# A nanobody against a helical surface of an ArsC/Spx/MgsR family protein

The nanobody covered a small surface of an ArsC/Spx/MgsR family protein from Alphaproteobacteria. This surface consisted of helical segments and connecting loops, rich in alanine and leucine and dotted with acidic side chains.

Target sequence: MALTLWHNPRCSKSRAAMKLLDDRGAAYSTRLYLKEPPSAEEVMGLANRIGRPVSEIVRTKEKAYGELGLAAADDAALALAIAENPILLERPILDDGVRAVIGRPPENIIALL

Starting nanobody (VHH): DVQLQASGGGSVQAGGSLRLSCVASQNISIFKIMGWYRQVPGSQRERVALILNGLTHYAGSVEGRFTISRDNAKNSIYLQMNNLKPEDSAVYYCRAFYRGSYWGQGTQVTVSS

A model of the two together, with the target as the first chain:
Amino acid sequence: MALTLWHNPRCSKSRAAMKLLDDRGAAYSTRLYLKEPPSAEEVMGLANRIGRPVSEIVRTKEKAYGELGLAAADDAALALAIAENPILLERPILDDGVRAVIGRPPENIIALL
Amino acid sequence: DVQLQASGGGSVQAGGSLRLSCVASQNISIFKIMGWYRQVPGSQRERVALILNGLTHYAGSVEGRFTISRDNAKNSIYLQMNNLKPEDSAVYYCRAFYRGSYWGQGTQVTVSS
Repeated sequence: MALTLWHNPRCSKSRAAMKLLDDRGAAYSTRLYLKEPPSAEEVMGLANRIGRPVSEIVRTKEKAYGELGLAAADDAALALAIAENPILLERPILDDGVRAVIGRPPENIIALL
Repeated sequence: DVQLQASGGGSVQAGGSLRLSCVASQNISIFKIMGWYRQVPGSQRERVALILNGLTHYAGSVEGRFTISRDNAKNSIYLQMNNLKPEDSAVYYCRAFYRGSYWGQGTQVTVSS
């Protein structure tokens, strides 16, 4: 079981999730998705492992959301938009390759531990 | 205020090819995400292909057979449809996203067995 934390170091909730993992001695890798953007397929896979539509892992307050007309977009269009504009991705997300959890609040990630 | 004109539909035998065109009334570069959708009577429109800059996404049923492309100089997107099957028969619509969503008029594609 390989844990991946989808992480933005400038996000306090993302840092809190990382601390939770460290405090529990969890083995995990970090995906710095702003530097290594996901593909649209990776985004859709992530939403599927969360069990929610892509619309629930997109940050709707970002400038790109309005500029791209994403309120009208289906899951594939949203995933493509996140791939091109990774700031749109909600974070943190803990992902074990079978399930994933949005860490909002950060404690939600405990469900995968 | 934004108009999209789709053309290139027609009747073809299974295994044949068609190329759809969609021309925008405005400079197409303002439309970040564009795509092709199709609809069989009594069904919802289904996504066929999307393009965002150089990124593309295809429905699984058309992957490897259809190619979306974009020509900013001609204010156009295209859908090259190869190895057509009867289940590809539908009305095809182009769509663009710009602070909302805009649809073109449909163009009928009919594939005979």

All structures and changes in binding described here were computed, not measured. Residues are numbered sequentially along each chain rather than by an antibody scheme.

In the starting design, CDR2 residues Leu50, Leu52 and Leu55 lay along the target helix running from Ala76 to Glu84, and binder Asn53 hydrogen-bonded to target Glu84. Framework residues Tyr37 and Arg47 engaged target Asp74, CDR1 rested on target Leu68, and CDR3 reached target Ala72 and Ala73. Each variant was built from and compared with the baseline, the best design up to that point.

## CDR2 and the helix beneath it

L50G with L52V greatly reduced predicted binding. Binder Leu50 had covered target Ala76 and Ala77, while binder Leu52 had lain against target Leu80 and Glu84. The variant could not be placed reliably on the target. Shortening both leucines probably removed useful nonpolar surface, although their separate effects were unresolved.

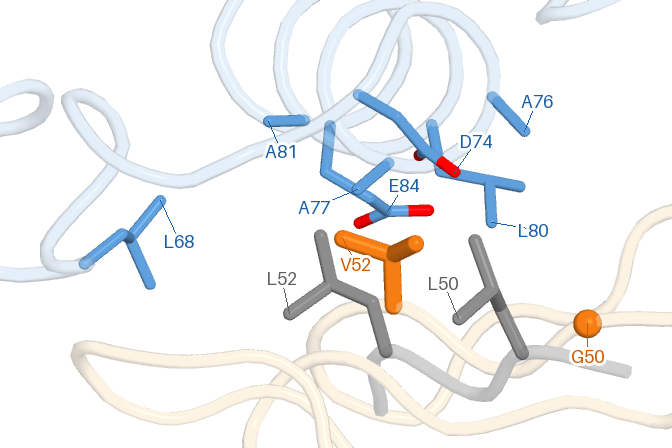
L52V and L50G near target Ala76, Ala77, Leu80 and Glu84, with old side chains in gray, new ones in orange and target residues in blue. Dashes in these pictures mark polar contacts in a single prediction; the text goes by what most predictions agree on, which may be fewer bonds.

Combining L52S and G100N reduced predicted binding. Binder Ser52 still met target Leu80 and Glu84 and added a hydrogen bond to the latter, while binder Asn100, like the glycine, only grazed target Gly69. Other contacts shifted, with gains at target Ala81 and Glu67 and losses at target Ala83 and Ala72. The new hydrogen bond may have been a poor exchange for leucine's hydrophobic bulk.

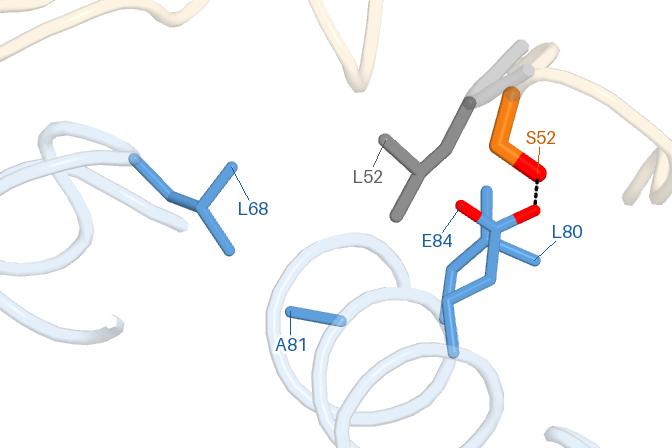
L52S beside target Leu68, Leu80, Ala81 and Glu84.

With L55Q and R99H, predicted binding was sharply reduced. Binder Leu55 had spanned target Leu80, Ala83 and Glu84, whereas binder Arg99 had merely skimmed target Gly66, Glu67 and Gly69. No dependable complex emerged. A polar amide on a largely nonpolar patch seemed the likelier cause, but neither substitution was tested alone.

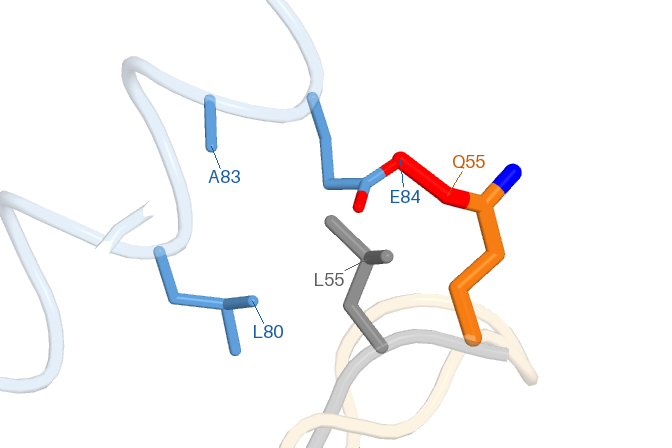
L55Q beside target Leu80, Ala83 and Glu84.

## The rim of the site and CDR1

H57F and R95Y together strongly reduced predicted binding. Binder His57 had rested against target Met44 and Ala76, and binder Arg95 had hydrogen-bonded to the backbone of target Ala72. The new contacts were uncertain, but a rigid, neutral tyrosine would be unlikely to reproduce arginine's interactions so close to the acidic target Asp74.

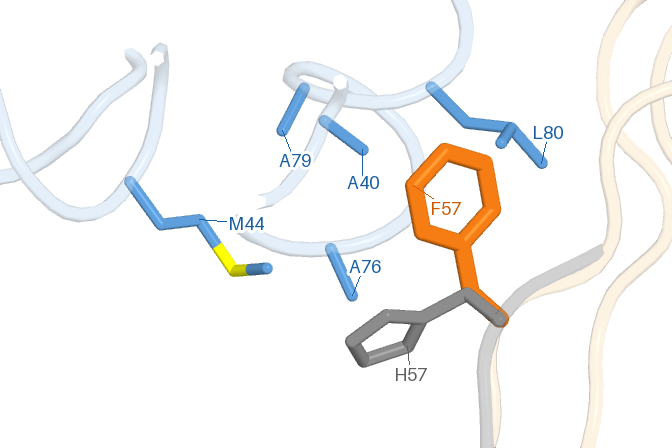
H57F, laid onto the earlier design's pose, near target Met44, Ala76 and Leu80.

The pair I28L and H57S improved predicted binding and became the baseline. Binder position 28 had no persistent contact before or after. Binder Ser57 gave up the histidine's packing against target Met44 and Ala76 and only brushed target Leu80. That packing was apparently dispensable, though the contacts did not explain the gain.

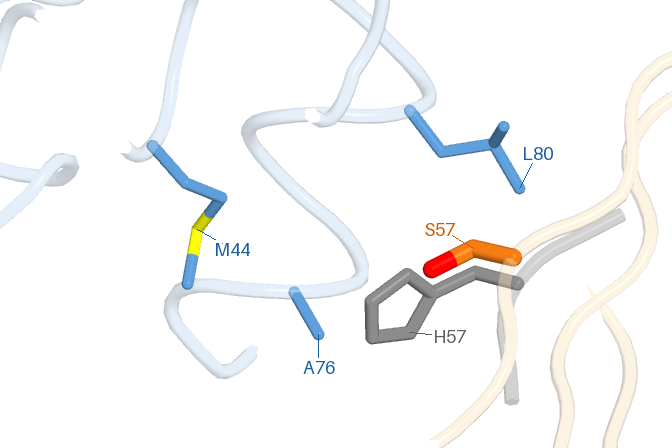
H57S with target Met44, Ala76 and Leu80.

When I33F and F97S were introduced, predicted binding was greatly reduced. In the baseline, binder Ile33 had lightly touched target Leu68, Leu70, Ala77 and Ala81, and binder Phe97 had covered target Ala72, Ala73 and Ala77. The variant had no well-defined binding mode. Small alanines let an aromatic ring lie close, so losing the ring at 97 may have mattered, as may crowding at 33.

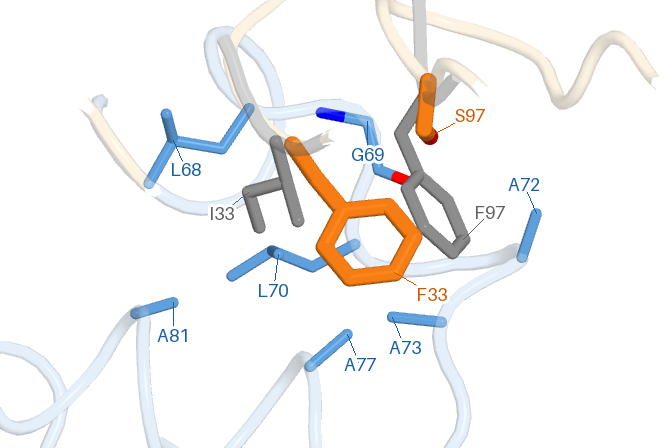
F97S and I33F, superposed on the earlier design's pose, near target Leu68, Ala72, Ala73 and Ala77.

G54R with Y98H improved predicted binding, and both were carried forward. Neither binder position made a lasting contact with the target, with either its old or its new side chain. Added positive charge near an acidic surface, or a change in loop conformation, could have helped, but both explanations were conjecture.

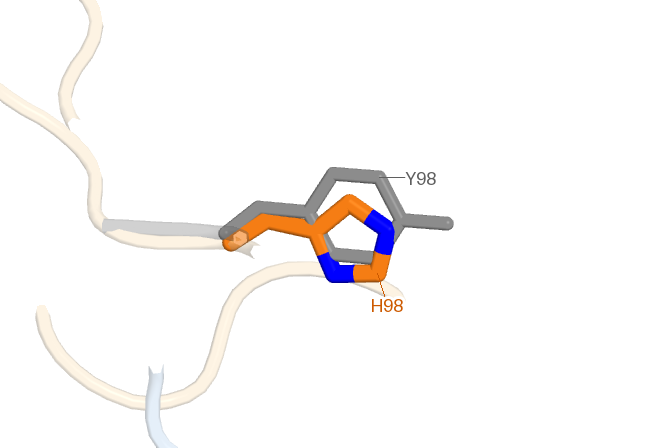
Y98H, with no target residue close enough to be drawn.

Adding I33L and G100K improved predicted binding and set a new baseline. Binder Leu33 remained loosely against target Leu68, Leu70 and Ala77, approaching target Leu80 instead of Ala81. Binder Lys100 grazed target Gly69 but, unlike the glycine, not Ala72. Elsewhere, binder Leu52 gained packing with target Ala81, and binder Arg99 formed a backbone-to-backbone hydrogen bond with target Glu67. Binder Lys32 and Phe97 lost their packing with target Leu68 and Ala77, respectively. The benefit may have come from this resettling of the interface.

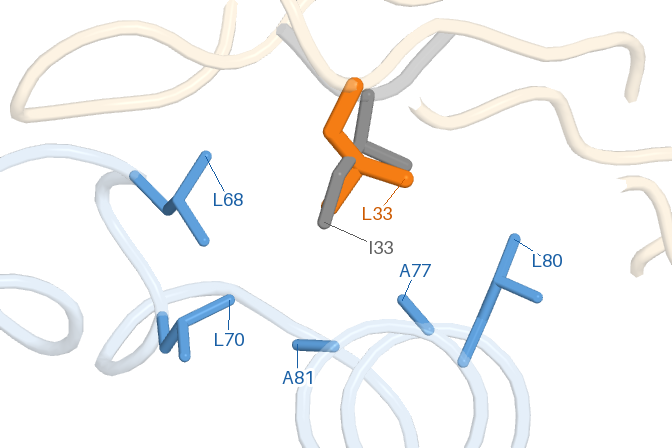
I33L among target Leu68, Leu70, Ala77, Leu80 and Ala81.

## Around target Leu80 and Glu84

L33F plus L52F left predicted binding much reduced. Binder Leu52 had fitted against target Leu80, Ala81 and Glu84, with binder Leu33 also bordering target Leu80. No reliable arrangement was found for the variant. Two aromatic rings may have been too bulky for the space beside this helix.

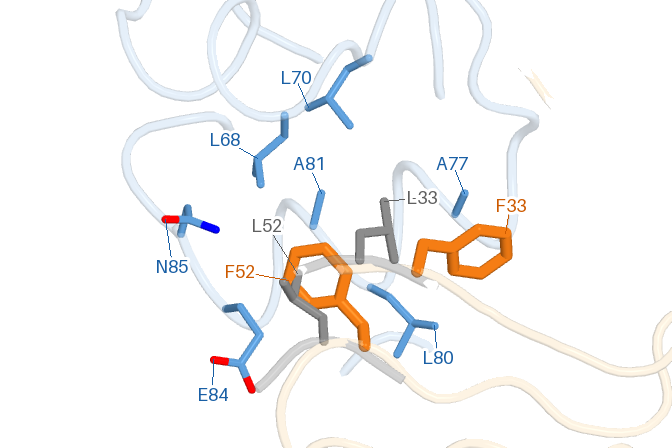
L52F and L33F near target Leu68, Leu80, Ala81 and Glu84.

L52A and N53G produced a large reduction in predicted binding. They removed most of the leucine side chain that had covered target Leu80 and Ala81, along with the amide that had hydrogen-bonded to target Glu84. The resulting complex was too uncertain to interpret, but CDR2 had plausibly lost both nonpolar and polar support.

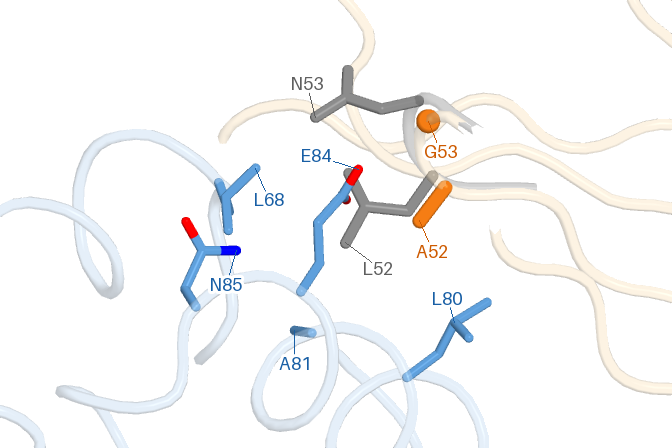
L52A and N53G near target Leu80, Ala81, Glu84 and Asn85.

For N53D with F97N, predicted binding was strongly reduced. Binder Asp53 still lay against target Glu84, but placed a like charge where there had been a hydrogen bond. Binder Asn97 traded the ring's packing on target Ala73 for hydrogen bonds to the backbone of target Leu68 and Gly69. Target Asp74 also lost its interactions with binder Tyr37 and Arg95. Repulsion and these losses probably outweighed the new bonds.

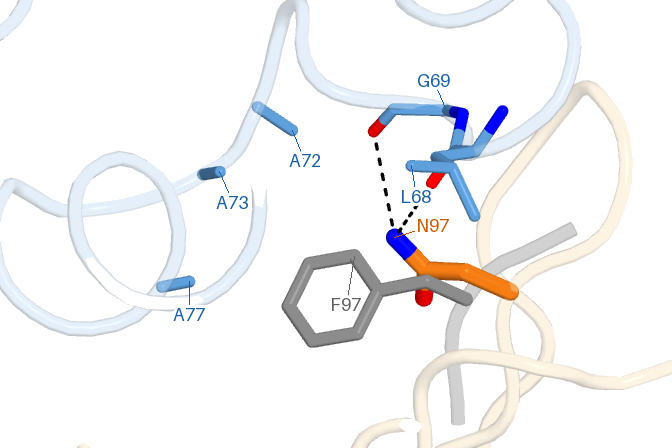
F97N beside target Leu68, Gly69, Ala72 and Ala73.

The L33F and L55F variant showed greatly reduced predicted binding. Binder Leu33 had sat loosely by target Leu68, Leu70, Ala77 and Leu80, and binder Leu55 had covered target Leu80, Ala83 and Glu84. Like the earlier variants containing Phe33, this one could not be positioned with confidence. That pattern suggested limited room at position 33, although a second substitution was always present.

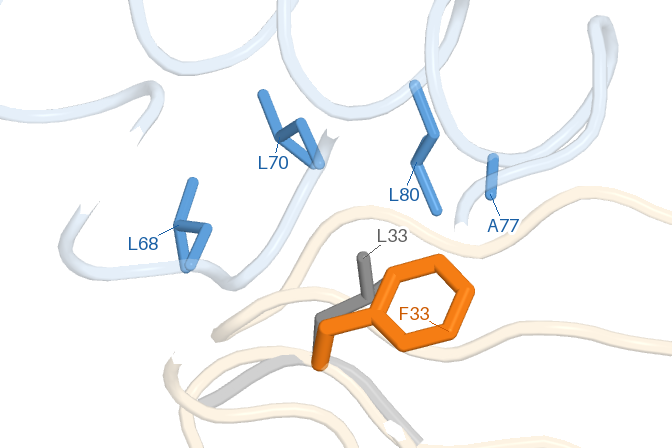
L33F, laid onto the earlier design's pose, with target Leu68, Leu70, Ala77 and Leu80.

## CDR3 and the flanking positions

K32L together with F97Q sharply reduced predicted binding. Binder Lys32 had made only glancing contact with target Leu68, while binder Phe97 had rested on target Ala73. The model gave no trustworthy view of the new contacts. The result matched those with serine and asparagine at 97, consistent with a preference for a nonpolar side chain there.

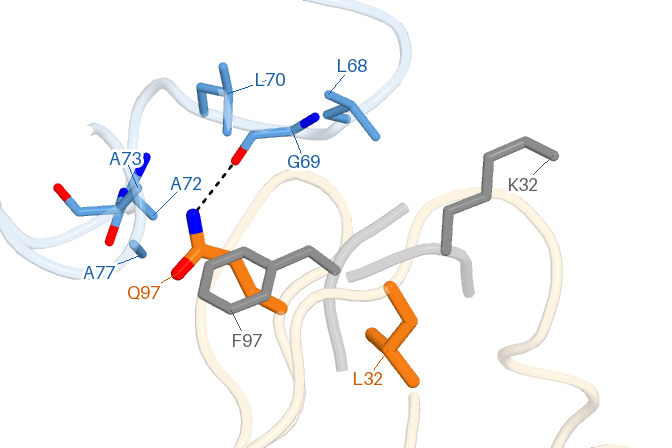
F97Q and K32L near target Leu68, Gly69, Ala72 and Ala73.

After L55A and R95K, predicted binding was greatly reduced. Binder Ala55 kept contact with target Glu84 but no longer reached target Leu80 or Ala83. Binder Lys95 preserved the hydrogen bond to the backbone of target Ala72, yet lost arginine's salt bridge with target Asp74. Binder Asn53 also released target Glu84, and the backbone bond to target Glu67 disappeared, although binder Lys32 regained packing with target Leu68. Side-chain reach thus appeared to matter even when chemical character was conserved.

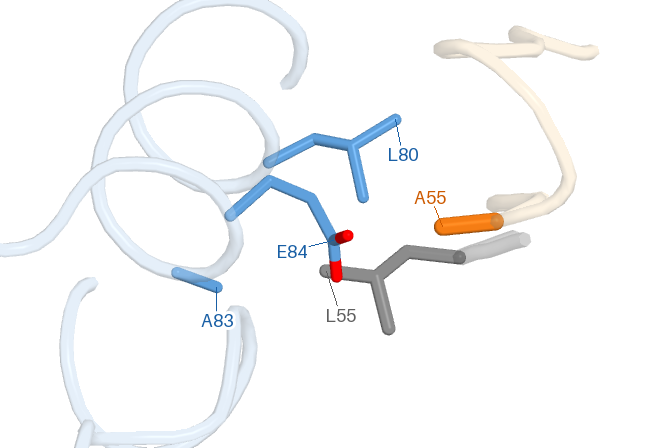
L55A beside target Leu80, Ala83 and Glu84.

T56D and S101N strongly reduced predicted binding. Both before and after, binder positions 56 and 101 only skimmed target Leu80 and Ala72, respectively. Binder Tyr37 lost its packing with target Asp74 and binder Arg99 its backbone bond to target Glu67, while binder Lys32 settled against target Leu68. The local contacts did not explain so large an effect, though an extra carboxylate may have been unfavorable near this acidic surface.

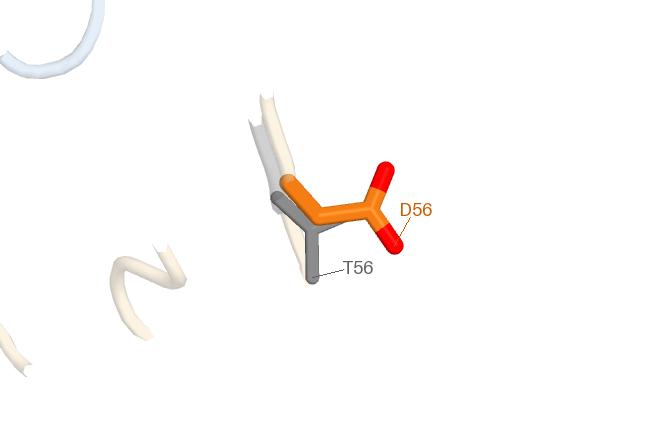
T56D, with no target residue near enough to be shown.

With K32S and H98R, predicted binding was again much reduced. Binder position 32 kept its faint contact with target Leu68, as did position 98 with target Glu67 and Leu68. Binder Phe97 gained packing with target Ala72, but target Asp74 lost both its salt bridge with binder Arg95 and its packing with binder Tyr37. The cost may therefore have been indirect.

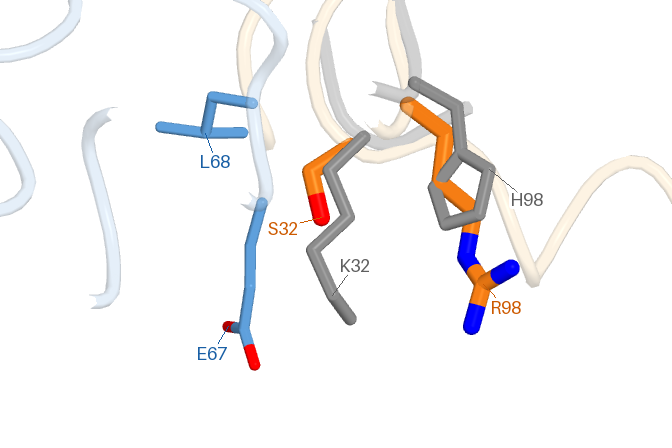
H98R and K32S beside target Glu67 and Leu68.

## The interface as a whole

The best design carried I28L, I33L, G54R, H57S, Y98H and G100K. Its predicted binding was greatly improved over the start, and its interface was modelled with confidence.

Final sequence: DVQLQASGGGSVQAGGSLRLSCVASQNLSIFKLMGWYRQVPGSQRERVALILNRLTSYAGSVEGRFTISRDNAKNSIYLQMNNLKPEDSAVYYCRAFHRKSYWGQGTQVTVSS

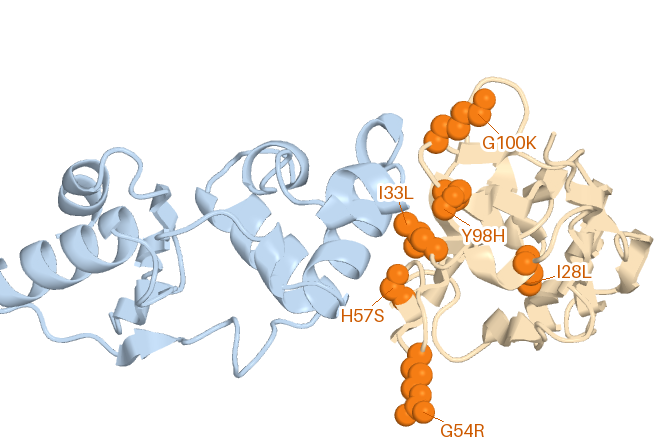
The whole final complex, with the target in pale blue, the binder in pale orange and side chains that differ from the start as orange spheres.

The predictions favored medium-sized aliphatic side chains along the target helix: binder Leu50 over target Ala76 and Ala77, and binder Leu52 and Leu55 around target Leu80. They also favored a neutral hydrogen-bond donor, binder Asn53, opposite target Glu84, and a nonpolar ring, binder Phe97, over target Ala73. Binder Tyr37 and the long, positively charged Arg95 held target Asp74. Binder Arg47 against target Ala76 and the backbone bond from binder Arg99 to target Glu67 completed the interface.

Because substitutions came in pairs, these preferences remained inferences. The predictions disfavored shrinking the CDR2 leucines or making them polar, phenylalanine at binder positions 33, 52 or 55, small or polar residues at 97, replacement of Arg95, and aspartate at 53 or 56. They favored keeping the central side chains intact and adjusting those around them, provided that the contacts with target Asp74 and Glu84 survived.